# Fitting a minibinder to a dehydratase domain

A histidine sits at the heart of this site on a bacterial FAS1-like dehydratase domain-containing protein, on a strand bordered by helices. The binder is a 65-residue miniprotein. All structures and outcomes here come from computation, with no affinity measured.

Target sequence: MVDKSIIGREYPEFTFEVEKGKIREFARAIGDKNPLYYDEKAAKEAGFEGLAIPPSFPTVFAMAGGLMEVMLGDLKLDLAKILHGGQQYEYFKPIKPGDTVTGKVRIANAFEKSGKAGTMDFIVMETTYTNQNGEKVLVDTSTMIQRR

Starting binder: RYKFEFDSDEPETLELVDEVVDFLRKRGASFRIILGAQILVQIKRADGMPIDETRAFVFERIKDV

Computed backbone of the complex, before any changes:
Amino acid sequence: MVDKSIIGREYPEFTFEVEKGKIREFARAIGDKNPLYYDEKAAKEAGFEGLAIPPSFPTVFAMAGGLMEVMLGDLKLDLAKILHGGQQYEYFKPIKPGDTVTGKVRIANAFEKSGKAGTMDFIVMETTYTNQNGEKVLVDTSTMIQRR
Amino acid sequence: RYKFEFDSDEPETLELVDEVVDFLRKRGASFRIILGAQILVQIKRADGMPIDETRAFVFERIKDV
């Protein structure tokens, strides 16, 4: 039985500075050659205020802050059994080079499911990101799965 | 408002994720490396990359871990 008392638990805020070099690095890592992620002139001609971000770019926000290690230790999850179950990004405002985003994560849900491969624990995390102006820019809903 | 999502509920994507995780664990890769590789599979599959192409793409990047 997954420990439902973790629902609502929050972890310390973290920040991420959106820099064009990091955008290019991520785009290269995922093999996306779209010039909007590399060429500022092309991005500005397309209407952006600098390099655009790949839609999957927010995956780097939480990893940079060390939050995952803190959370896994607090929840006592077995790293050998952890799978990434899914990711949803809901964008509210543009995210662009020069922005600093501040993330605050909470455990939104926890439950178990049984299947042919045995029981799996599902941990749903919701991170709300605000920019340097206090505006909500992104809600990240992430699911981790622990195999038993 | 704009939503973007990727996940691993597609059977052949899940099989590839398991394959990648198993490979990296046997090589003693850190949790961050293993998680990043899973996410990379999911991103490329969500982009429409065929499964065999995704396998080749991901393994080329993790082979020296």
């Amino acid at each position: 039985m997954v420990d439902k008392s973790i629902i609502g638990r929050e972890y310390p805020e973290f920040t991420f500075e959106v820099e064009k070099g990091k955008i290019r690095e991520f785009a290269r890592a995922i093999g996306d050659k779209n010039p909007l992620y590399y060429d500022e002139k092309a991005a500005k001609e397309a209407g952006f205020e600098g390099l655009a971000i790949p839609p999957s770019f927010p995956t780097v926000f939480a990893m940079a802050g060390g939050l995952m290690e803190v959370m896994l230790g607090d929840l006592k999850l077995d790293l050998a059994k952890i799978l990434h179950g899914g990711q949803q990004y809901e964008y509210f405002k543009p995210i662009k080079p020069g922005d600093t985003v501040t993330g605050k994560v909470r455990i939104a849900n926890a439950f178990e499911k049984s299947g042919k491969a045995g029981t799996m624990d599902f941990i749903v995390m919701e991170t709300t990101y605000t920019n340097q102006n206090g505006e909500k820019v992104l809600v990240d809903t992430s699911t981790m799965i622990q195999r038993r | 408002r704009y939503k973007f999502e990727f996940d691993s509920d597609e059977p052949e994507t899940l099989e590839l994720v398991d394959e990648v995780v198993d490979f990296l664990r046997k090589r003693g890769a850190s949790f961050r490396i293993i998680l990043g590789a899973q996410i990379l599979v999911q991103i490329k599959r969500a982009d429409g990359m065929p499964i065999d192409e995704t396998r080749a793409f991901v393994f080329e990047r993790i082979k020296d871990v």

Each trial mutates the best design so far and is compared with it. Mutations always belong to the binder, and only improvements carry forward.

## The strand pairing and its flanks

Do Ser8Ile and Leu14Val improve complementarity with the target? Yes, predicted binding improves greatly, and both are kept. In a binder loop, Ser8 hydrogen-bonds to the backbone of target His84; Ile8 instead rests against target Gly85 and bonds with it backbone to backbone. In the first helix, Val14 grazes target Arg147, where Leu14 has no lasting contact. A nonpolar side chain may suit the exposed surface at the glycine, but neither mutation is tested alone.

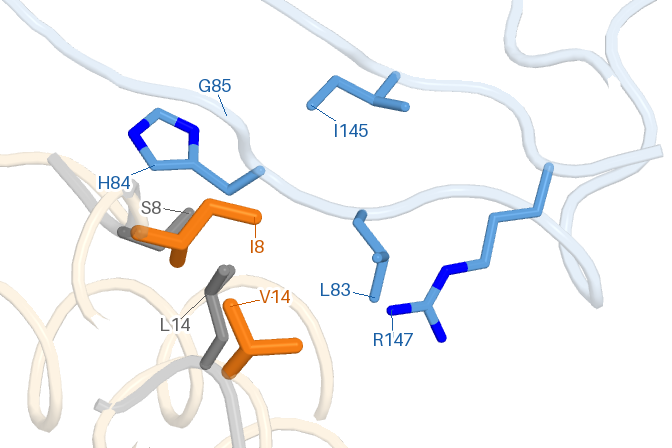
Ser8Ile and Leu14Val near target His84, Gly85 and Arg147, with old side chains gray, new ones orange and target residues blue. Only one of the repeated predictions is pictured each time, with dashes for its possible hydrogen bonds; the description keeps to bonds found in a majority of the models.

Up, down or flat: how do Phe6Met, Asp22Glu and Ala37Val affect binding? Far down, in the prediction. On the binder's strand, Met6 keeps the backbone bond to target Gln87 but loses the ring's contact with target Tyr89. Helical positions 22 and 37 have no lasting target contact before or after, so the missing ring is the likeliest cause.

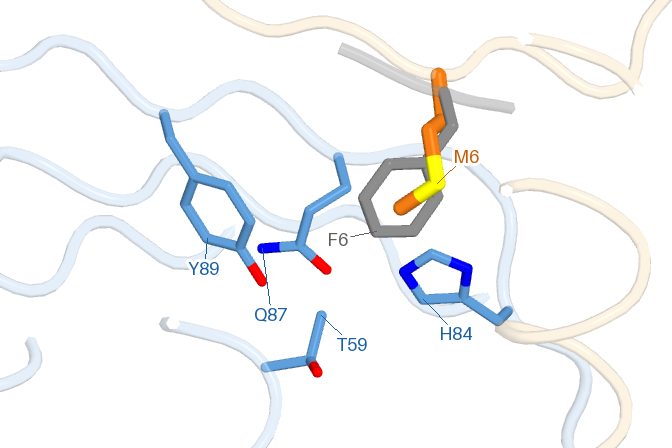
Phe6Met beside target His84, Gln87 and Tyr89.

Is the binder improved by Glu5Gly, Gly36Lys and Lys44Tyr? It appears not; modelled binding worsens sharply. Gly5 gives up most of the contact with target Gln88. In the second helix, Lys36 presses more fully on target Met63, and Tyr44 adds packing against target Ile30 while still bonding to its backbone. Glycine may loosen the strand, or lysine may crowd a nonpolar surface.

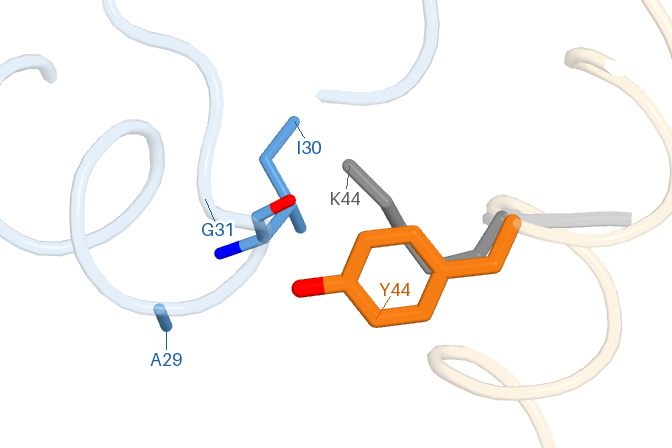
Lys44Tyr beside target Ala29, Ile30 and Gly31.

Frankly, are Val14Leu, Phe31Tyr and Phe57His bad news? Yes, predicted binding suffers badly, and the variant cannot be reliably placed. Beforehand, Val14 grazes target Arg147, Phe31 in the second helix nestles among target Met68, Leu72, Leu79 and Ile82, and Phe57 in the third covers target Ile30 and Gly31. More polar rings plausibly suit both greasy patches poorly.

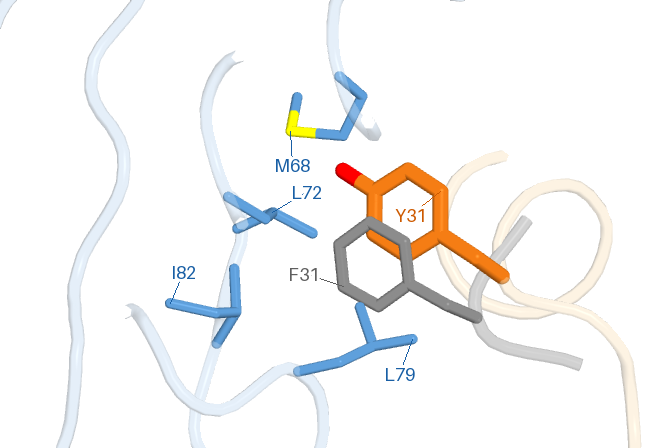
Phe31Tyr among target Met68, Leu72, Leu79 and Ile82.

Do Lys3Gly and Arg32Val make a better fit? No, computed binding is much worse, with no dependable placement. The strand's Lys3 originally lies against target Gln88 and Glu90, while the second helix's Arg32 bonds to the backbone of target Met63 and forms a salt bridge with target Glu69. Neither replacement has the length or charge for these roles, so either could be responsible.

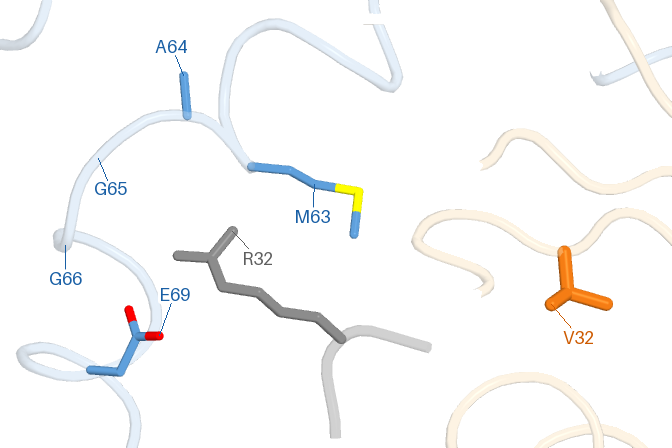
Arg32Val, laid onto the earlier design's pose, near target Met63 and Glu69.

Do Glu5Tyr, Asp7Ala and Val14Ala send binding up, down or nowhere? Steeply down, by prediction, leaving the binding arrangement uncertain. Beforehand, Glu5 leans on target Gln88, Asp7 skims target Gly85 and Gly86, and Val14 brushes target Arg147. These modest contacts do not explain so large a loss.

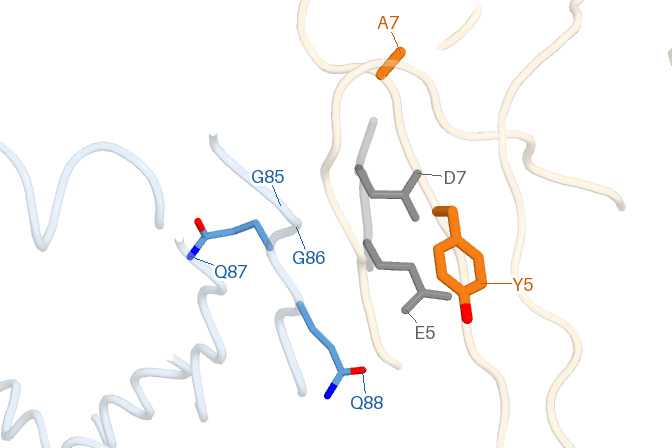
Glu5Tyr and Asp7Ala along target Gly85 to Gln88.

Does the binder benefit from Lys3Arg and Ile43Val? Apparently not; expected binding falls a long way, and no trustworthy complex emerges. Lys3 contacts target Gln88 and Glu90, and Ile43, in the second helix, meets target Ser56. Arginine preserves charge and valine preserves hydrophobicity, so side-chain shape may matter at one or both positions.

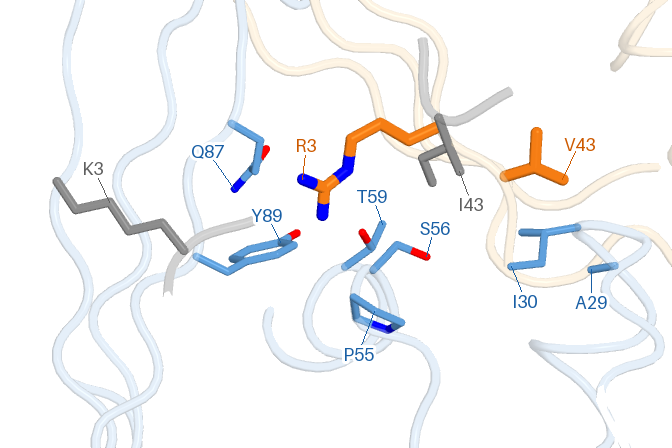
Lys3Arg and Ile43Val, laid onto the earlier design's pose, with target Ile30, Ser56 and Tyr89.

Is Phe4Tyr bad news for binding? No, good news: predicted binding rises, and Tyr4 is kept. Both rings lie against target Pro55 and Ser56, and both backbones pair with target Tyr89. The gain belongs to this strand mutation alone, though the unchanged contacts do not explain it. Perhaps the hydroxyl suits the partly polar surroundings.

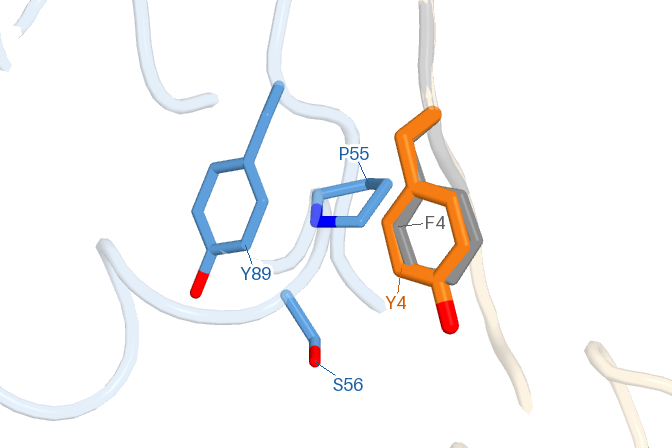
Phe4Tyr beside target Pro55, Ser56 and Tyr89.

Does Asp7Gly improve complementarity? No, modelled binding is about the same, so Asp7 stays. Either residue only skims target Gly85 and Gly86, suggesting that the aspartate side chain contributes little at this end of the strand.

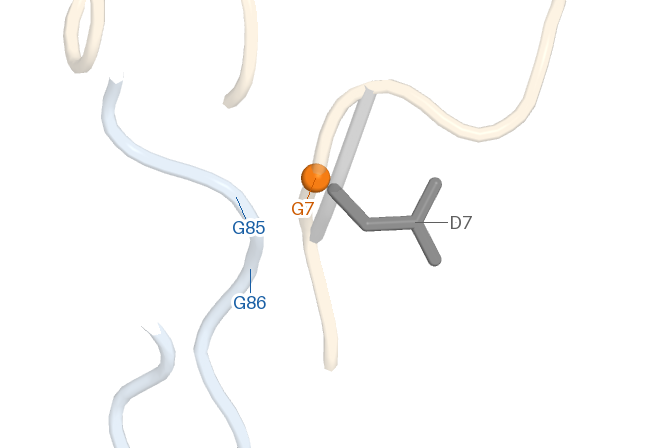
Asp7Gly beside target Gly85 and Gly86.

Up, down or flat with Phe6His and Arg32Phe? Down, by a large predicted margin. His6 retains target Gln87 but loses packing against target His84 and Tyr89. Phe32 touches target Met63, giving up arginine's backbone bond there, its contact with target Met68 and its salt bridge to target Glu69. Both losses plausibly contribute.

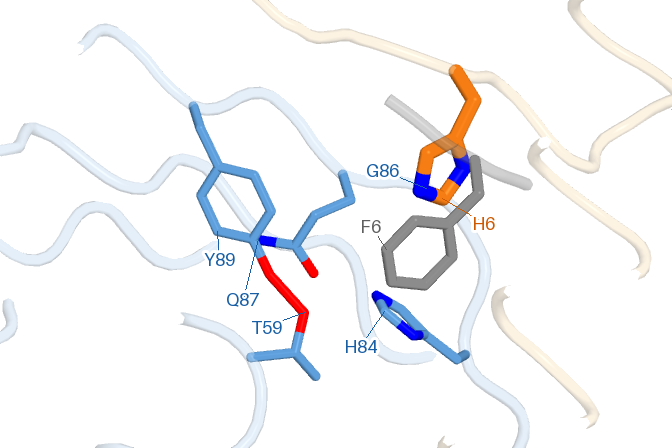
Phe6His beside target His84, Gln87 and Tyr89.

Is the design improved by Asp7Pro and Val14Ile? It seems not; computed binding drops heavily. Ile14 grazes target Arg147 as valine does, but Pro7 loses the light contact with target Gly85 and Gly86. Its neighbors change too: Phe6 leaves target Tyr89, and Ile8 loses its bond to target Gly85. Since glycine is tolerated here, proline's constrained backbone may be distorting the strand.

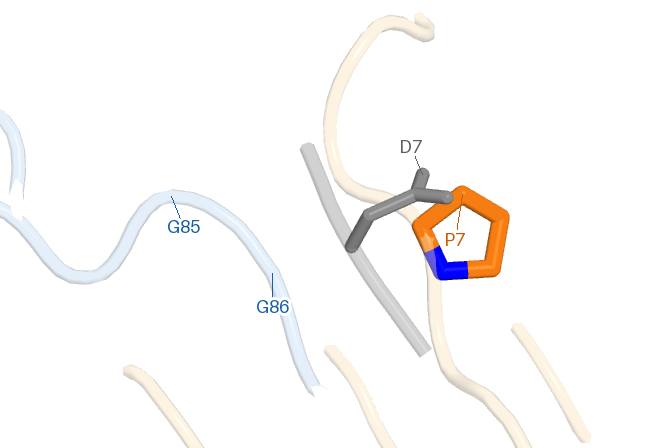
Asp7Pro beside target Gly85 and Gly86.

## The helical face

Do Glu5Leu, Arg32Phe and Phe57Thr spell trouble? Yes, predicted binding suffers greatly, and the binder's position is unresolved. The original side chains meet target Gln88, Glu69 and Ile30, respectively. Removing a salt bridge along with a broad aromatic contact could account for this, although the effects cannot be separated.

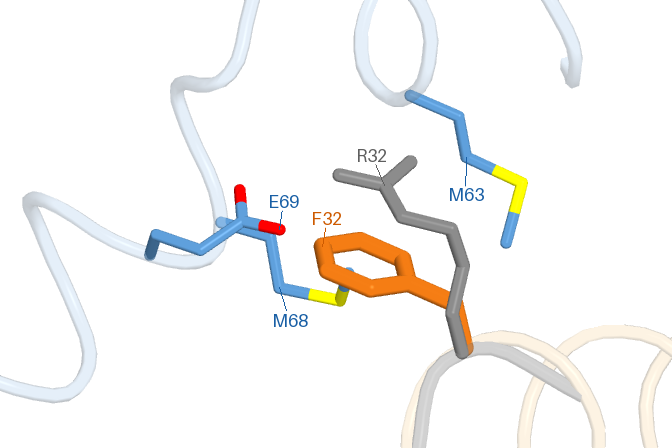
Arg32Phe, laid onto the earlier design's pose, near target Met63, Met68 and Glu69.

Do Gln38Asp and Leu40Lys match the target better? No, modelled binding is far worse, without a credible arrangement. In the second helix, Gln38 lies against target Leu83 and bonds to the backbone of target His84, while Leu40 covers target Ile30. Both mutations would put charge beside nonpolar side chains, and aspartate may be too short for the bond.

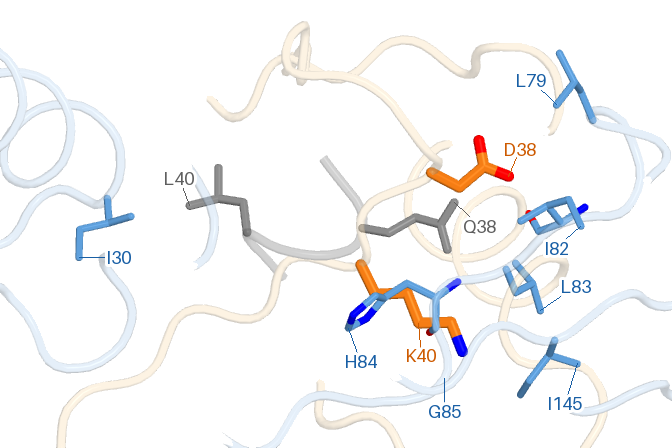
Gln38Asp and Leu40Lys, laid onto the earlier design's pose, with target Ile30, Leu83 and His84.

Which way does binding move with Leu40Lys alone? Far down in the prediction, again with no reliable placement. Replacing the leucine against target Ile30 is enough to do the damage, probably because that patch favors an uncharged, hydrophobic partner. Whether Gln38Asp also hurts remains open.

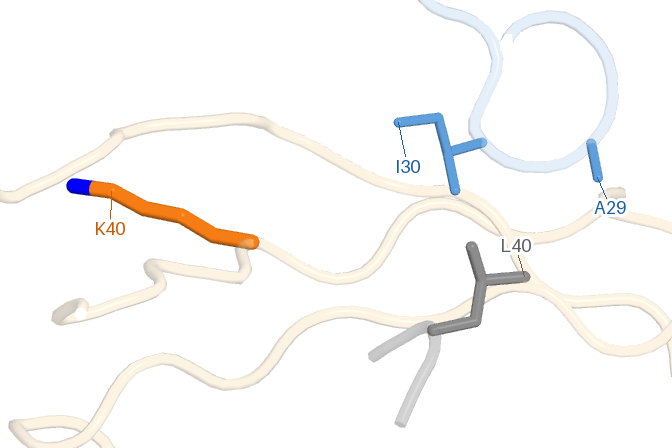
Leu40Lys, laid onto the earlier design's pose, beside target Ala29 and Ile30.

Is the binder helped by Phe31Tyr and Leu35Ile? It appears not; expected binding worsens. Tyr31 keeps target Met68, Leu72 and Leu79 but loses target Ile82. One helical turn along, Leu35 fits against target Met63, Met68 and His84, whereas Ile35 merely brushes target Met63 and Ile82. The added hydroxyl and altered branching may both loosen hydrophobic packing.

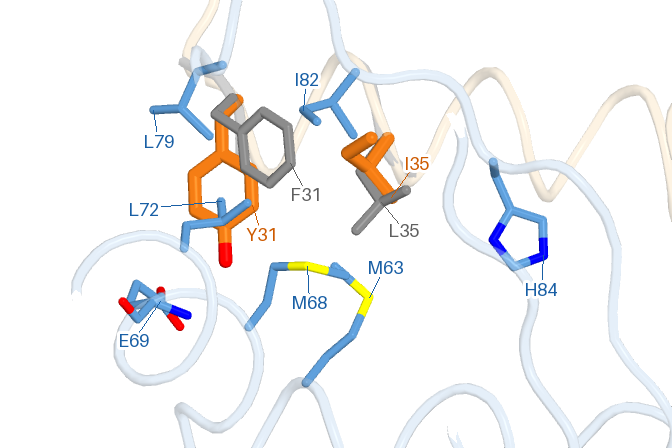
Phe31Tyr and Leu35Ile among target Met63, Met68, Leu72, Ile82 and His84.

## The strand's ends

Plainly put, are Tyr2Val and Arg32Tyr bad news? Yes, computed binding suffers severely. Tyr2 pairs with target Tyr91, but Val2 pairs with target Tyr89, and Tyr4 moves to target Gln87: the strand slips by two residues. Tyr32 keeps the bond to target Met63 and touches target Glu69 without a salt bridge. The slip, the lost charge or both may be responsible.

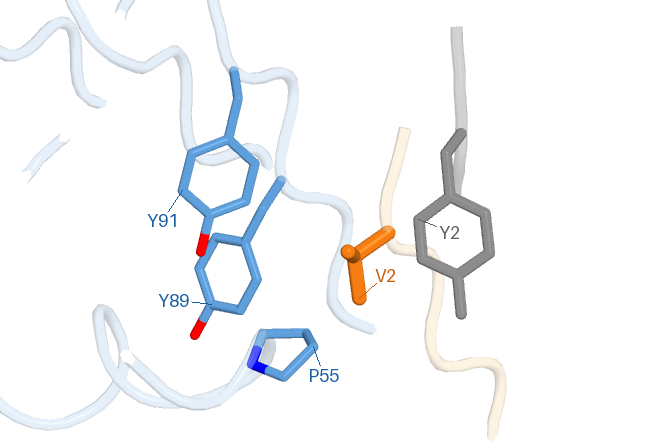
Tyr2Val, with the old binder laid onto the new pose, near target Pro55, Tyr89 and Tyr91.

Do Arg1Ser, Asp7Asn and Ile8Leu improve complementarity? Yes, predicted binding improves, and all three are kept. At the binder's tip, Ser1 replaces a salt bridge to target Glu90 with a hydrogen bond and packing, still touching target Phe92. Asn7 skims the same target glycines as aspartate. Leu8 stays against target Gly85 without the backbone bond, so that bond appears dispensable. The contacts single out no cause for the gain.

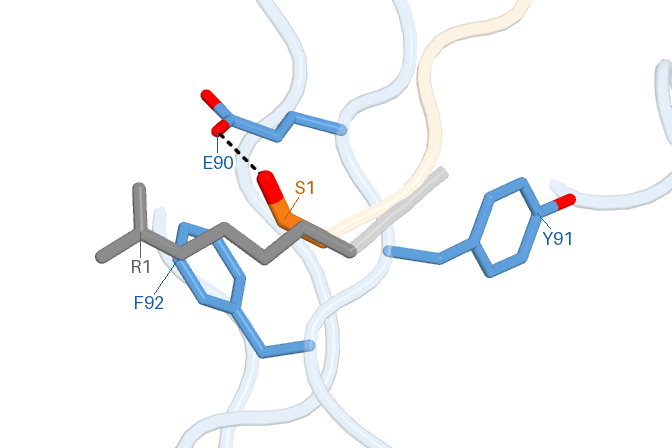
Arg1Ser beside target Glu90, Tyr91 and Phe92.

## The whole interface

The best design overall carries Arg1Ser, Phe4Tyr, Asp7Asn, Ser8Leu and Leu14Val, and is predicted to bind far better than the start.

Final binder: SYKYEFNLDEPETVELVDEVVDFLRKRGASFRIILGAQILVQIKRADGMPIDETRAFVFERIKDV

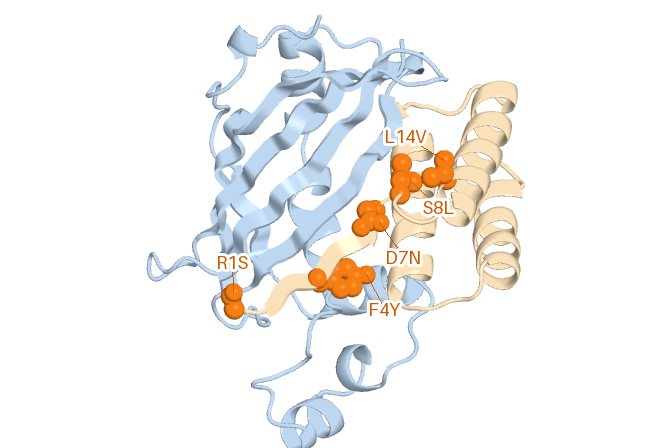
The final complex, with the target pale blue, the binder pale orange and side chains that differ from the start as orange spheres.

The predictions favor a binder strand whose positions 2, 4 and 6 pair with target Tyr91, Tyr89 and Gln87. Tyrosine is preferred to phenylalanine at 4, and the best designs hold tyrosine at 2, phenylalanine at 6 and a nonpolar side chain at 8, against target Gly85.

On the helical face, they favor Leu40 and Phe57 against target Ile30, Phe31 and Leu35 around target Met68, and Arg32 opposite target Glu69. Binder Gln38 and Gln42 supply hydrogen bonds to the backbone of target His84, though neither is tested alone.

The clearest thing to avoid is lysine at binder position 40. Evidence from combined mutations also argues, less directly, against proline at 7, glycine at 3 or 5, more polar rings at 6, 31 or 57, and losing the positive charge at 32.